Side-chain recognition between a minibinder and MacB

The target is the macrolide export ATP-binding/permease protein MacB from Eubacteriales, possibly a single domain of it: MAAVKTVSLTKEYSNGEHYLRAVDDVSFTVEENEFVAIMGSSGCGKTTLLNLLGGLENPTHGCVYINDVDITQLSMEERSSFRRWHIGFIFQNFNLIPEMNVFENIVLPAKLMERNISKKEVMRIAEELEIEEKLLQNPMTLSGGQQQRVAIARAIYTHPTILLGDELTGNLDSTTSISVMKFLKKMCKKYSQTMIIVTHDERIAAMADRIIQMKDGRVV

The starting design is a minibinder of 63 residues in three helices: MTPEFRDELVKAVVATATRDLAQAMGIIGVIALYVSPDELREYERPFEALYRRELPKALARRQ

Backbone model:
Amino acid sequence: MAAVKTVSLTKEYSNGEHYLRAVDDVSFTVEENEFVAIMGSSGCGKTTLLNLLGGLENPTHGCVYINDVDITQLSMEERSSFRRWHIGFIFQNFNLIPEMNVFENIVLPAKLMERNISKKEVMRIAEELEIEEKLLQNPMTLSGGQQQRVAIARAIYTHPTILLGDELTGNLDSTTSISVMKFLKKMCKKYSQTMIIVTHDERIAAMADRIIQMKDGRVV
Amino acid sequence: MTPEFRDELVKAVVATATRDLAQAMGIIGVIALYVSPDELREYERPFEALYRRELPKALARRQ
Repeated sequence: MAAVKTVSLTKEYSNGEHYLRAVDDVSFTVEENEFVAIMGSSGCGKTTLLNLLGGLENPTHGCVYINDVDITQLSMEERSSFRRWHIGFIFQNFNLIPEMNVFENIVLPAKLMERNISKKEVMRIAEELEIEEKLLQNPMTLSGGQQQRVAIARAIYTHPTILLGDELTGNLDSTTSISVMKFLKKMCKKYSQTMIIVTHDERIAAMADRIIQMKDGRVV
Repeated sequence: MTPEFRDELVKAVVATATRDLAQAMGIIGVIALYVSPDELREYERPFEALYRRELPKALARRQ
């Protein structure tokens, strides 16, 4: 059973005079528990594709299915609800709140959703990501790699159906990038997590179970 | 989210915005992933009021 399926997925942008098909008739599947990397050069449409998969934008044409739910048919309210319960995001920028400690940043989604907080679960995730000694610290005192591991913890803590990563190592040096991806891959295996990342870095893409190449808005 | 946590979160984001507006916008982007559209509209007003109040002060301080 495919965890993610797209059917002729298309996204056009216009400034009134010019059209750009950022994503152009894209169809593919991602299986449950699969780690897929979408690879391509800057401007090939991979971030737009990830946003469509995550329900952050509506396509111009085509459909996105997550666990057989066509999220493109959902109302704005239904899509927002689906997104917050089923989709975790990890971004290139860490987007941690400096006035909140690491623990508070990790549980932020759960508090926003009024879900119960398990200190035991936070500790377990933090130990696996080797940030347990940092839980009460200001996140701005952490290295970039540690901050991204906090963002990974934040995304995983809610147990999403799928995890989406957008150039999540783009602000990190090469060695730290590989290290962060090793942590992410280990976490995804442990929690049987379906994951899709977009990247332009061949070494990061090679860590995935499968690579989908993208060029000029199309899968090649 | 609870009203108490909303107030706490608004204070934290406001504090961030007075130092680094771009960072605050990124944080707001994460918050938006996890709140309903109705909650987001209630949430945006305090942030907009803050930006309108603090942006002129930040510009004046650069002089």

The site centres on a hydrophobic patch formed by target L108, P109, L112 and M113, beside a loop running from N95 to M100. Binder helix 1 lies across both, near the acidic target residues E99 and E104. Helix 2 meets the same patch and loop and reaches target strand residues F89 and F91, while the start of helix 3 rests against target E77 and S80.

All structures and binding outcomes described here come from computation, and none has been measured. Each variant carries swaps in the binder and is compared with the baseline, the best design up to that point.

1. E44L/L59E changes two residues of helix 3, neither in steady contact with the target. Predicted affinity increases, and the variant becomes the baseline. L44 and E59 also stay clear of the target, so contacts do not explain the gain. Relocating a leucine and a charge may suit the binder's own fold, but neither swap can be credited alone.

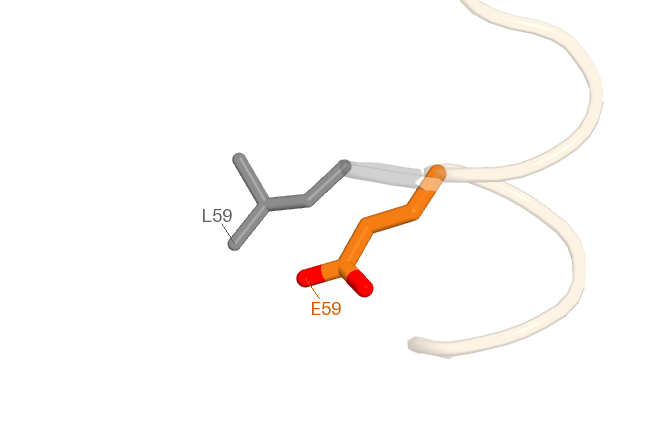
The L59E swap, with the old side chain gray and the new one orange; target residues, blue in close-ups, are too distant to appear here. Only one of the repeated predictions is pictured each time, with dashes for its possible hydrogen bonds; a bond that most other predictions lack is treated as absent in the text.

2. In Q23M/Y43F, the glutamine on helix 2 only grazes target L96, P98 and M140, and the tyrosine on helix 3 has no lasting target contact. The pair ranks higher and is carried forward. M23 settles against target P98, while F43 remains outside the interface. A flexible nonpolar side chain plausibly suits the proline ring better than an amide does, although Y43F may also contribute.

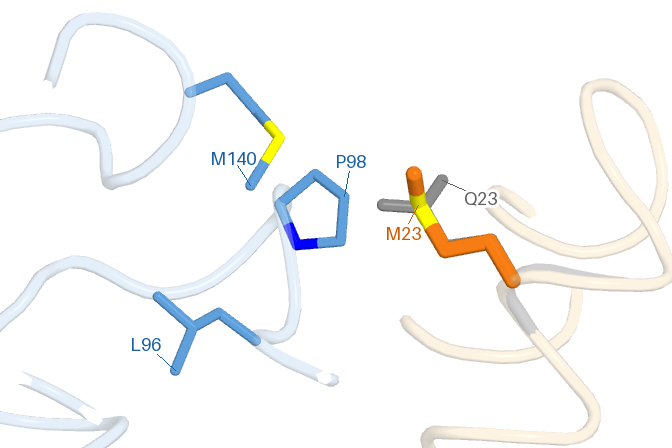
Q23M beside target L96, P98 and M140.

3. M1N/P37Y alters two separate contacts. Binder M1 lies against target L112 and forms backbone hydrogen bonds with L112 and E114, and binder P37 rests on target S80. The predicted effect is negative, so the baseline stands. N1 touches only target E114, without those hydrogen bonds, and Y37 moves to target M76. Binder A15 also loses contact with target E99. A loosened N-terminal anchor is a likely cause, though the pairing leaves this open.

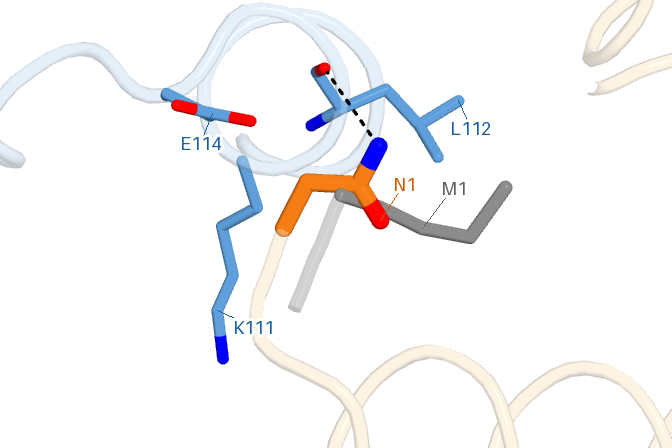
M1N with target K111, L112 and E114.

4. A17G removes a methyl group from a helix 1 position that has no steady partner on the target. The ranking is about the same, and the swap is not kept. G17 makes no target contact either. Glycine usually destabilizes a helix, but any such cost is not evident here.

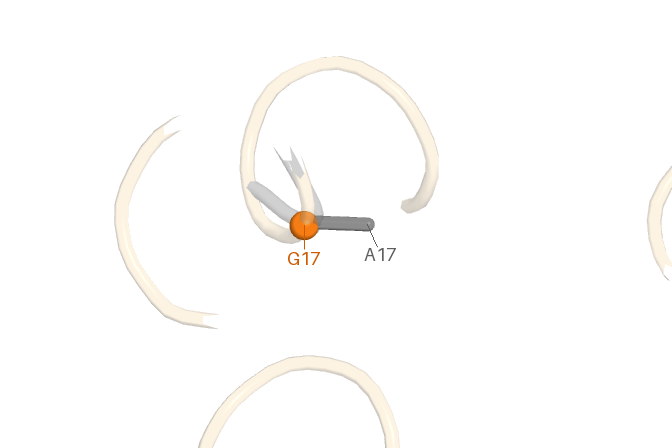
A17G, with no target residue near enough to draw.

5. Y34W/V35E acts at the end of helix 2. Binder Y34 sits among target R84, P109, L112 and M113, while binder V35 touches target L112 and has a backbone hydrogen bond to S80. Predicted affinity decreases sharply, and both swaps are dropped. W34 contacts target L108, P109, L112 and R154 and gains a backbone hydrogen bond to R84, but leaves M113. E35 loses the bond to target S80 and stays against L112. Neighbouring contacts rearrange, with binder V30 parting from target R154 and binder I31 from target L112. The larger ring may displace the helix, and a carboxylate is a poor partner for leucine; either could account for the loss.

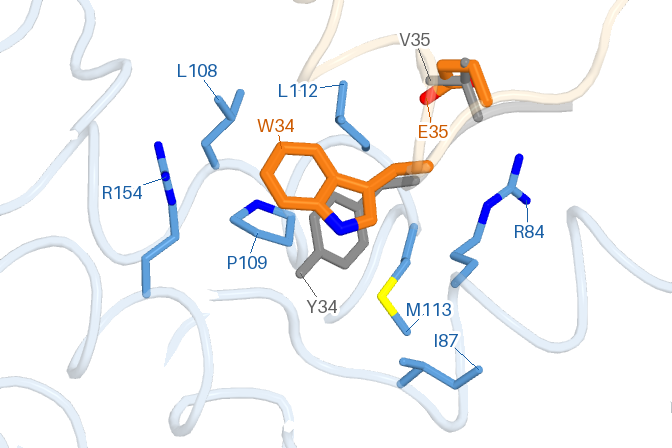
Y34W/V35E among target R84, I87, L108, P109, L112, M113 and R154.

6. P37D replaces the proline that rests on target S80. Predicted affinity is essentially unchanged, and proline stays. D37 only brushes target M76, and binder L33 picks up a contact with target L56. The packing between proline and serine therefore seems to be worth little.

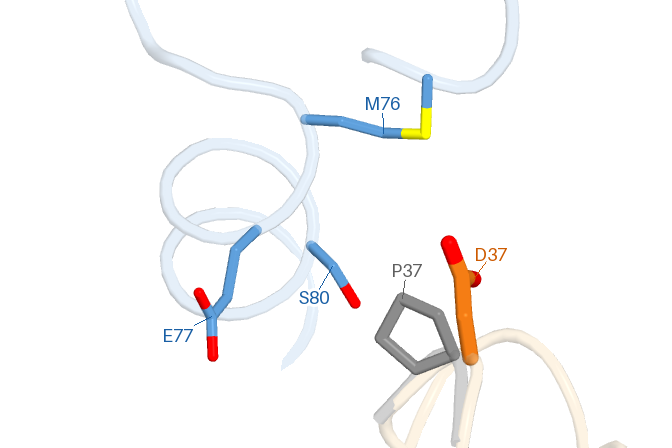
P37D near target M76, E77 and S80.

7. F5I/L33V shrinks two hydrophobic side chains. Binder F5 spans target M100, L108, K111 and L112, and binder L33 meets target F89 and F91. The variant ranks lower and is set aside. I5 retains only a glancing contact with target K111. V33 keeps target F89 and loses F91, adding packing and a backbone hydrogen bond at R83. Reduced nonpolar coverage probably explains the decline, though it cannot be assigned to one position.

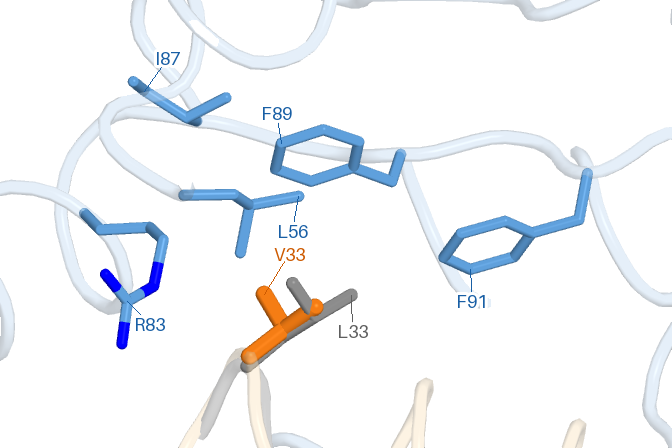
L33V with target L56, R83, I87, F89 and F91.

8. I31D puts an acid in place of the helix 2 isoleucine that leans on target L112. The predicted effect is strongly negative, and isoleucine is retained. The variant cannot be placed on the target with confidence, so its contacts are unknown. The likely problem is the cost of stripping water from a charged group at a hydrophobic interface.

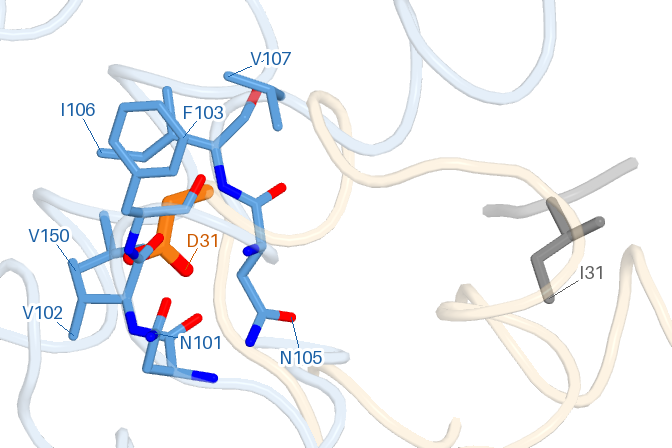
I31D, laid onto the baseline's pose, with target N101, V102, F103, N105, I106, V107 and V150.

9. E8K/P37Y reverses the charge of a glutamate lying close to target E104 and again replaces the proline on target S80. The variant ranks about level with the baseline and is not adopted. K8 forms a salt bridge with target E104, and Y37 lies against target M76. The new ion pair may be too exposed to water to add much. Unless the two swaps offset each other, Y37 is tolerated, which points toward M1N as the liability in variant 3.

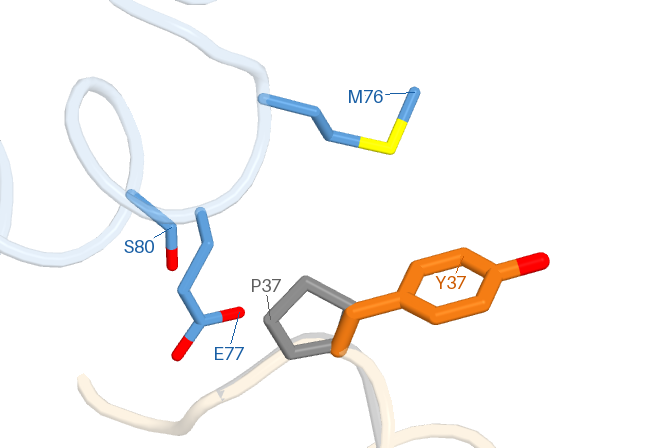
P37Y beside target M76, E77 and S80.

10. F5L exchanges the ring that covers target M100, L108, K111 and L112 for an aliphatic side chain. The predicted effect is neutral, and F5 remains. L5 holds on to target K111 and L112, while binder E8 now touches target M100. An aromatic ring thus appears dispensable. Leucine, branching farther from the backbone, may reach the patch more easily than the isoleucine of variant 7.

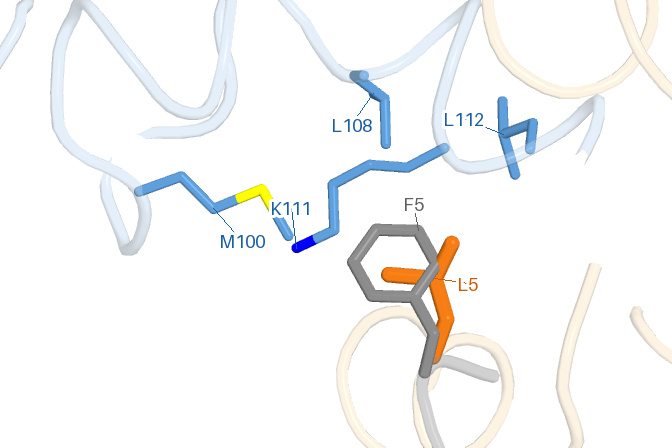
F5L against target M100, L108, K111 and L112.

11. T16Y/P37E changes the threonine that contacts target P98 and the proline that contacts target S80. Predicted affinity decreases, leaving the baseline as it is. Y16 still meets target P98, E37 lies on target M76, and binder A15 loses target E99. Because an acid at position 37 is tolerated in variant 6, tyrosine's bulk beside the target loop is the likelier cause, but it is not tested alone.

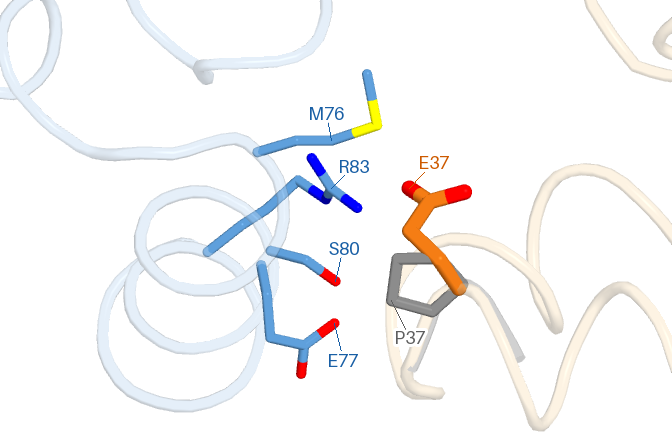
P37E with target M76, E77, S80 and R83.

12. R41E reverses a charge on helix 3, at a position with no steady target contact. The variant ranks higher and becomes the baseline. E41 likewise has no partner on the target, and binder V30 loses its contact with target F91, so the interface offers no clear explanation. One possibility is a steadier helix, since E41 lies one turn from the binder's own R45.

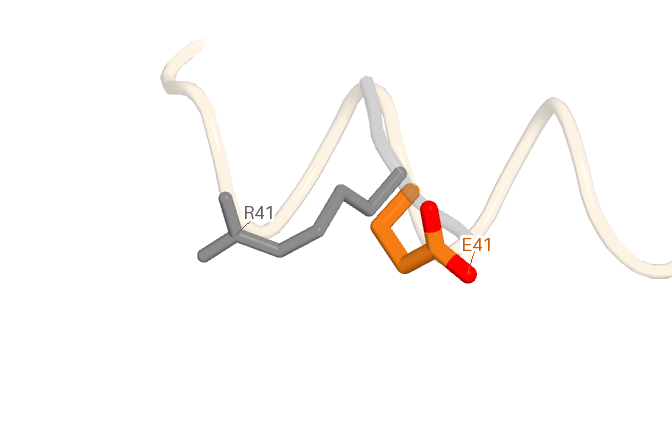
R41E, with no target residue within drawing range.

13. A15K/K57R lengthens the alanine that touches target E99 and exchanges a basic residue of helix 3 that lies off the interface. Predicted affinity hardly moves, and neither swap is kept. K15 preserves the contact with target E99 and adds a salt bridge, while R57 stays clear. Binder R19 pairs with that glutamate from the start, so a second cation may have little to add.

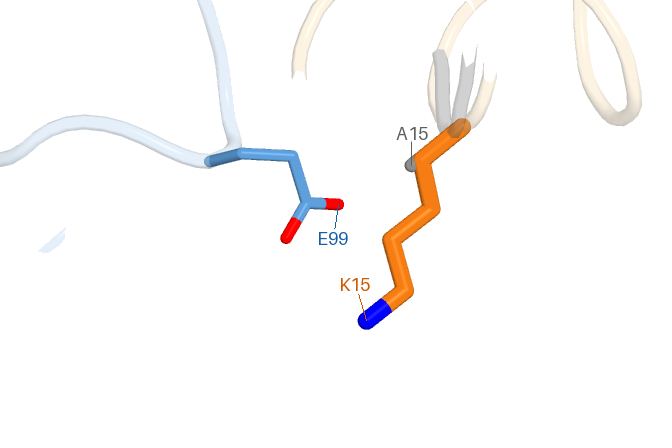
A15K next to target E99.

14. V30M extends a helix 2 side chain that contacts target N95 and R154. The ranking shows no real change, so valine stays. M30 keeps both partners and also reaches target L108. There appears to be room here, but the extra packing may be offset by the cost of ordering a flexible chain.

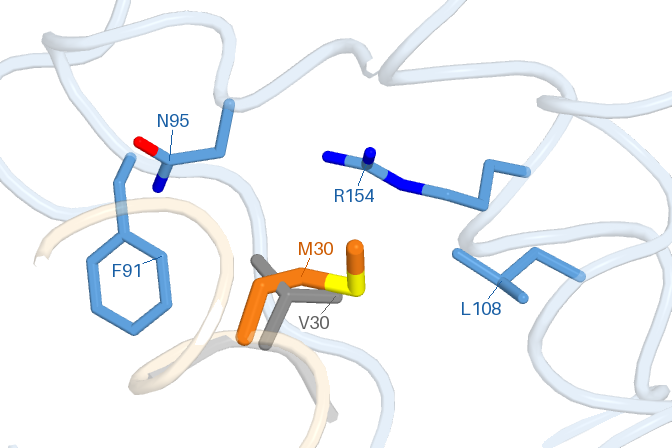
V30M among target F91, N95, L108 and R154.

15. E8K/E39Q replaces two binder glutamates that lie near like charges, target E104 and E114 respectively. The predicted effect is negative, and the baseline holds. K8 bridges to target E104 and touches M100, while Q39 has no steady contact. Elsewhere, binder T2 and T16 lose target E114 and P98, binder V30 regains target F91, and binder V35 forms a backbone hydrogen bond to target R84. These mixed changes do not explain the decline. Since E8K also occurs in the neutral variant 9, E39Q is a suspect, though neither swap is isolated.

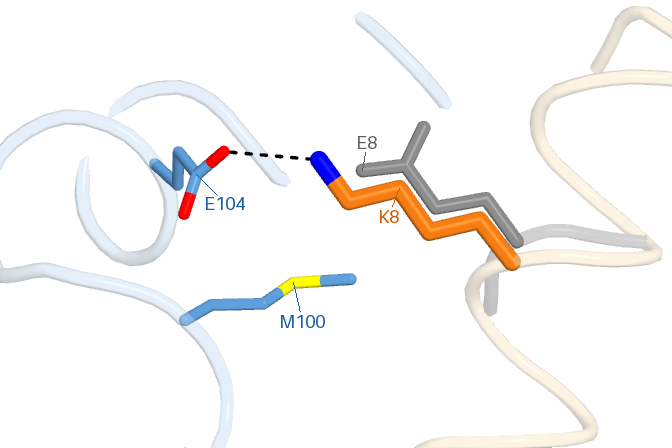
E8K with target M100 and E104.

16. V13T/A22E makes one position in each of helices 1 and 2 more polar; neither original residue steadily touches the target. Predicted affinity stays about the same, and the swaps are not carried forward. T13 and E22 remain off the interface, and binder E8 gains a contact with target M100. Both positions seem to accept polarity, at least together.

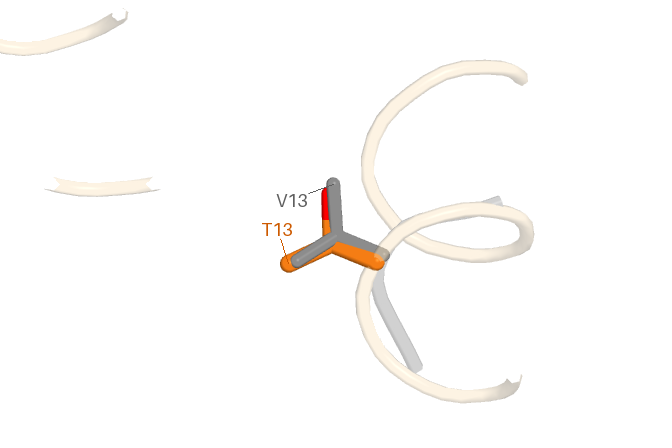
V13T, with no target residue close enough to show.

The best design is variant 12, which carries Q23M/R41E/Y43F/E44L/L59E. It ranks far higher than the starting design, and its interface is predicted with confidence.

Its sequence is: MTPEFRDELVKAVVATATRDLAMAMGIIGVIALYVSPDELEEFLRPFEALYRRELPKAEARRQ

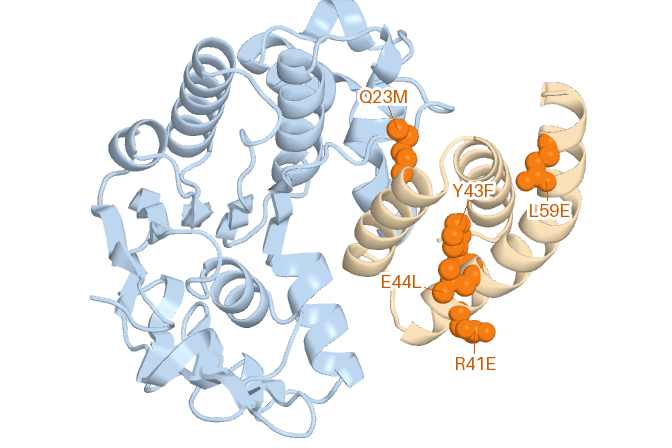
The final complex, with the target pale blue, the binder pale orange and the side chains that differ from the start as orange spheres.

Against this face of MacB, the predictions favor a largely nonpolar interface. Binder M1, F5, L9, I31, Y34 and V35 cover the patch around target L108 and L112, with backbone hydrogen bonds at binder M1 and V35. Binder L33 meets the target's two strand phenylalanines, and binder T16, M23, I27 and V30 follow the target loop, where binder R19 pairs with target E99. Position 5 accepts phenylalanine or leucine, position 30 valine or methionine, and position 37 proline or aspartate. Methionine at 1 and 23, threonine at 16 and leucine at 33 are favored, though only on the evidence of paired swaps.

The predictions weigh most heavily against an acid at position 31 and against tryptophan at 34 combined with glutamate at 35. Variants that add salt bridges to target E99 or E104 bring no predicted gain. Four of the five retained swaps lie on helix 3 without steadily touching the target, so the favored design keeps its hydrophobic contacts intact and uncharged while refining the helix that probably supports them.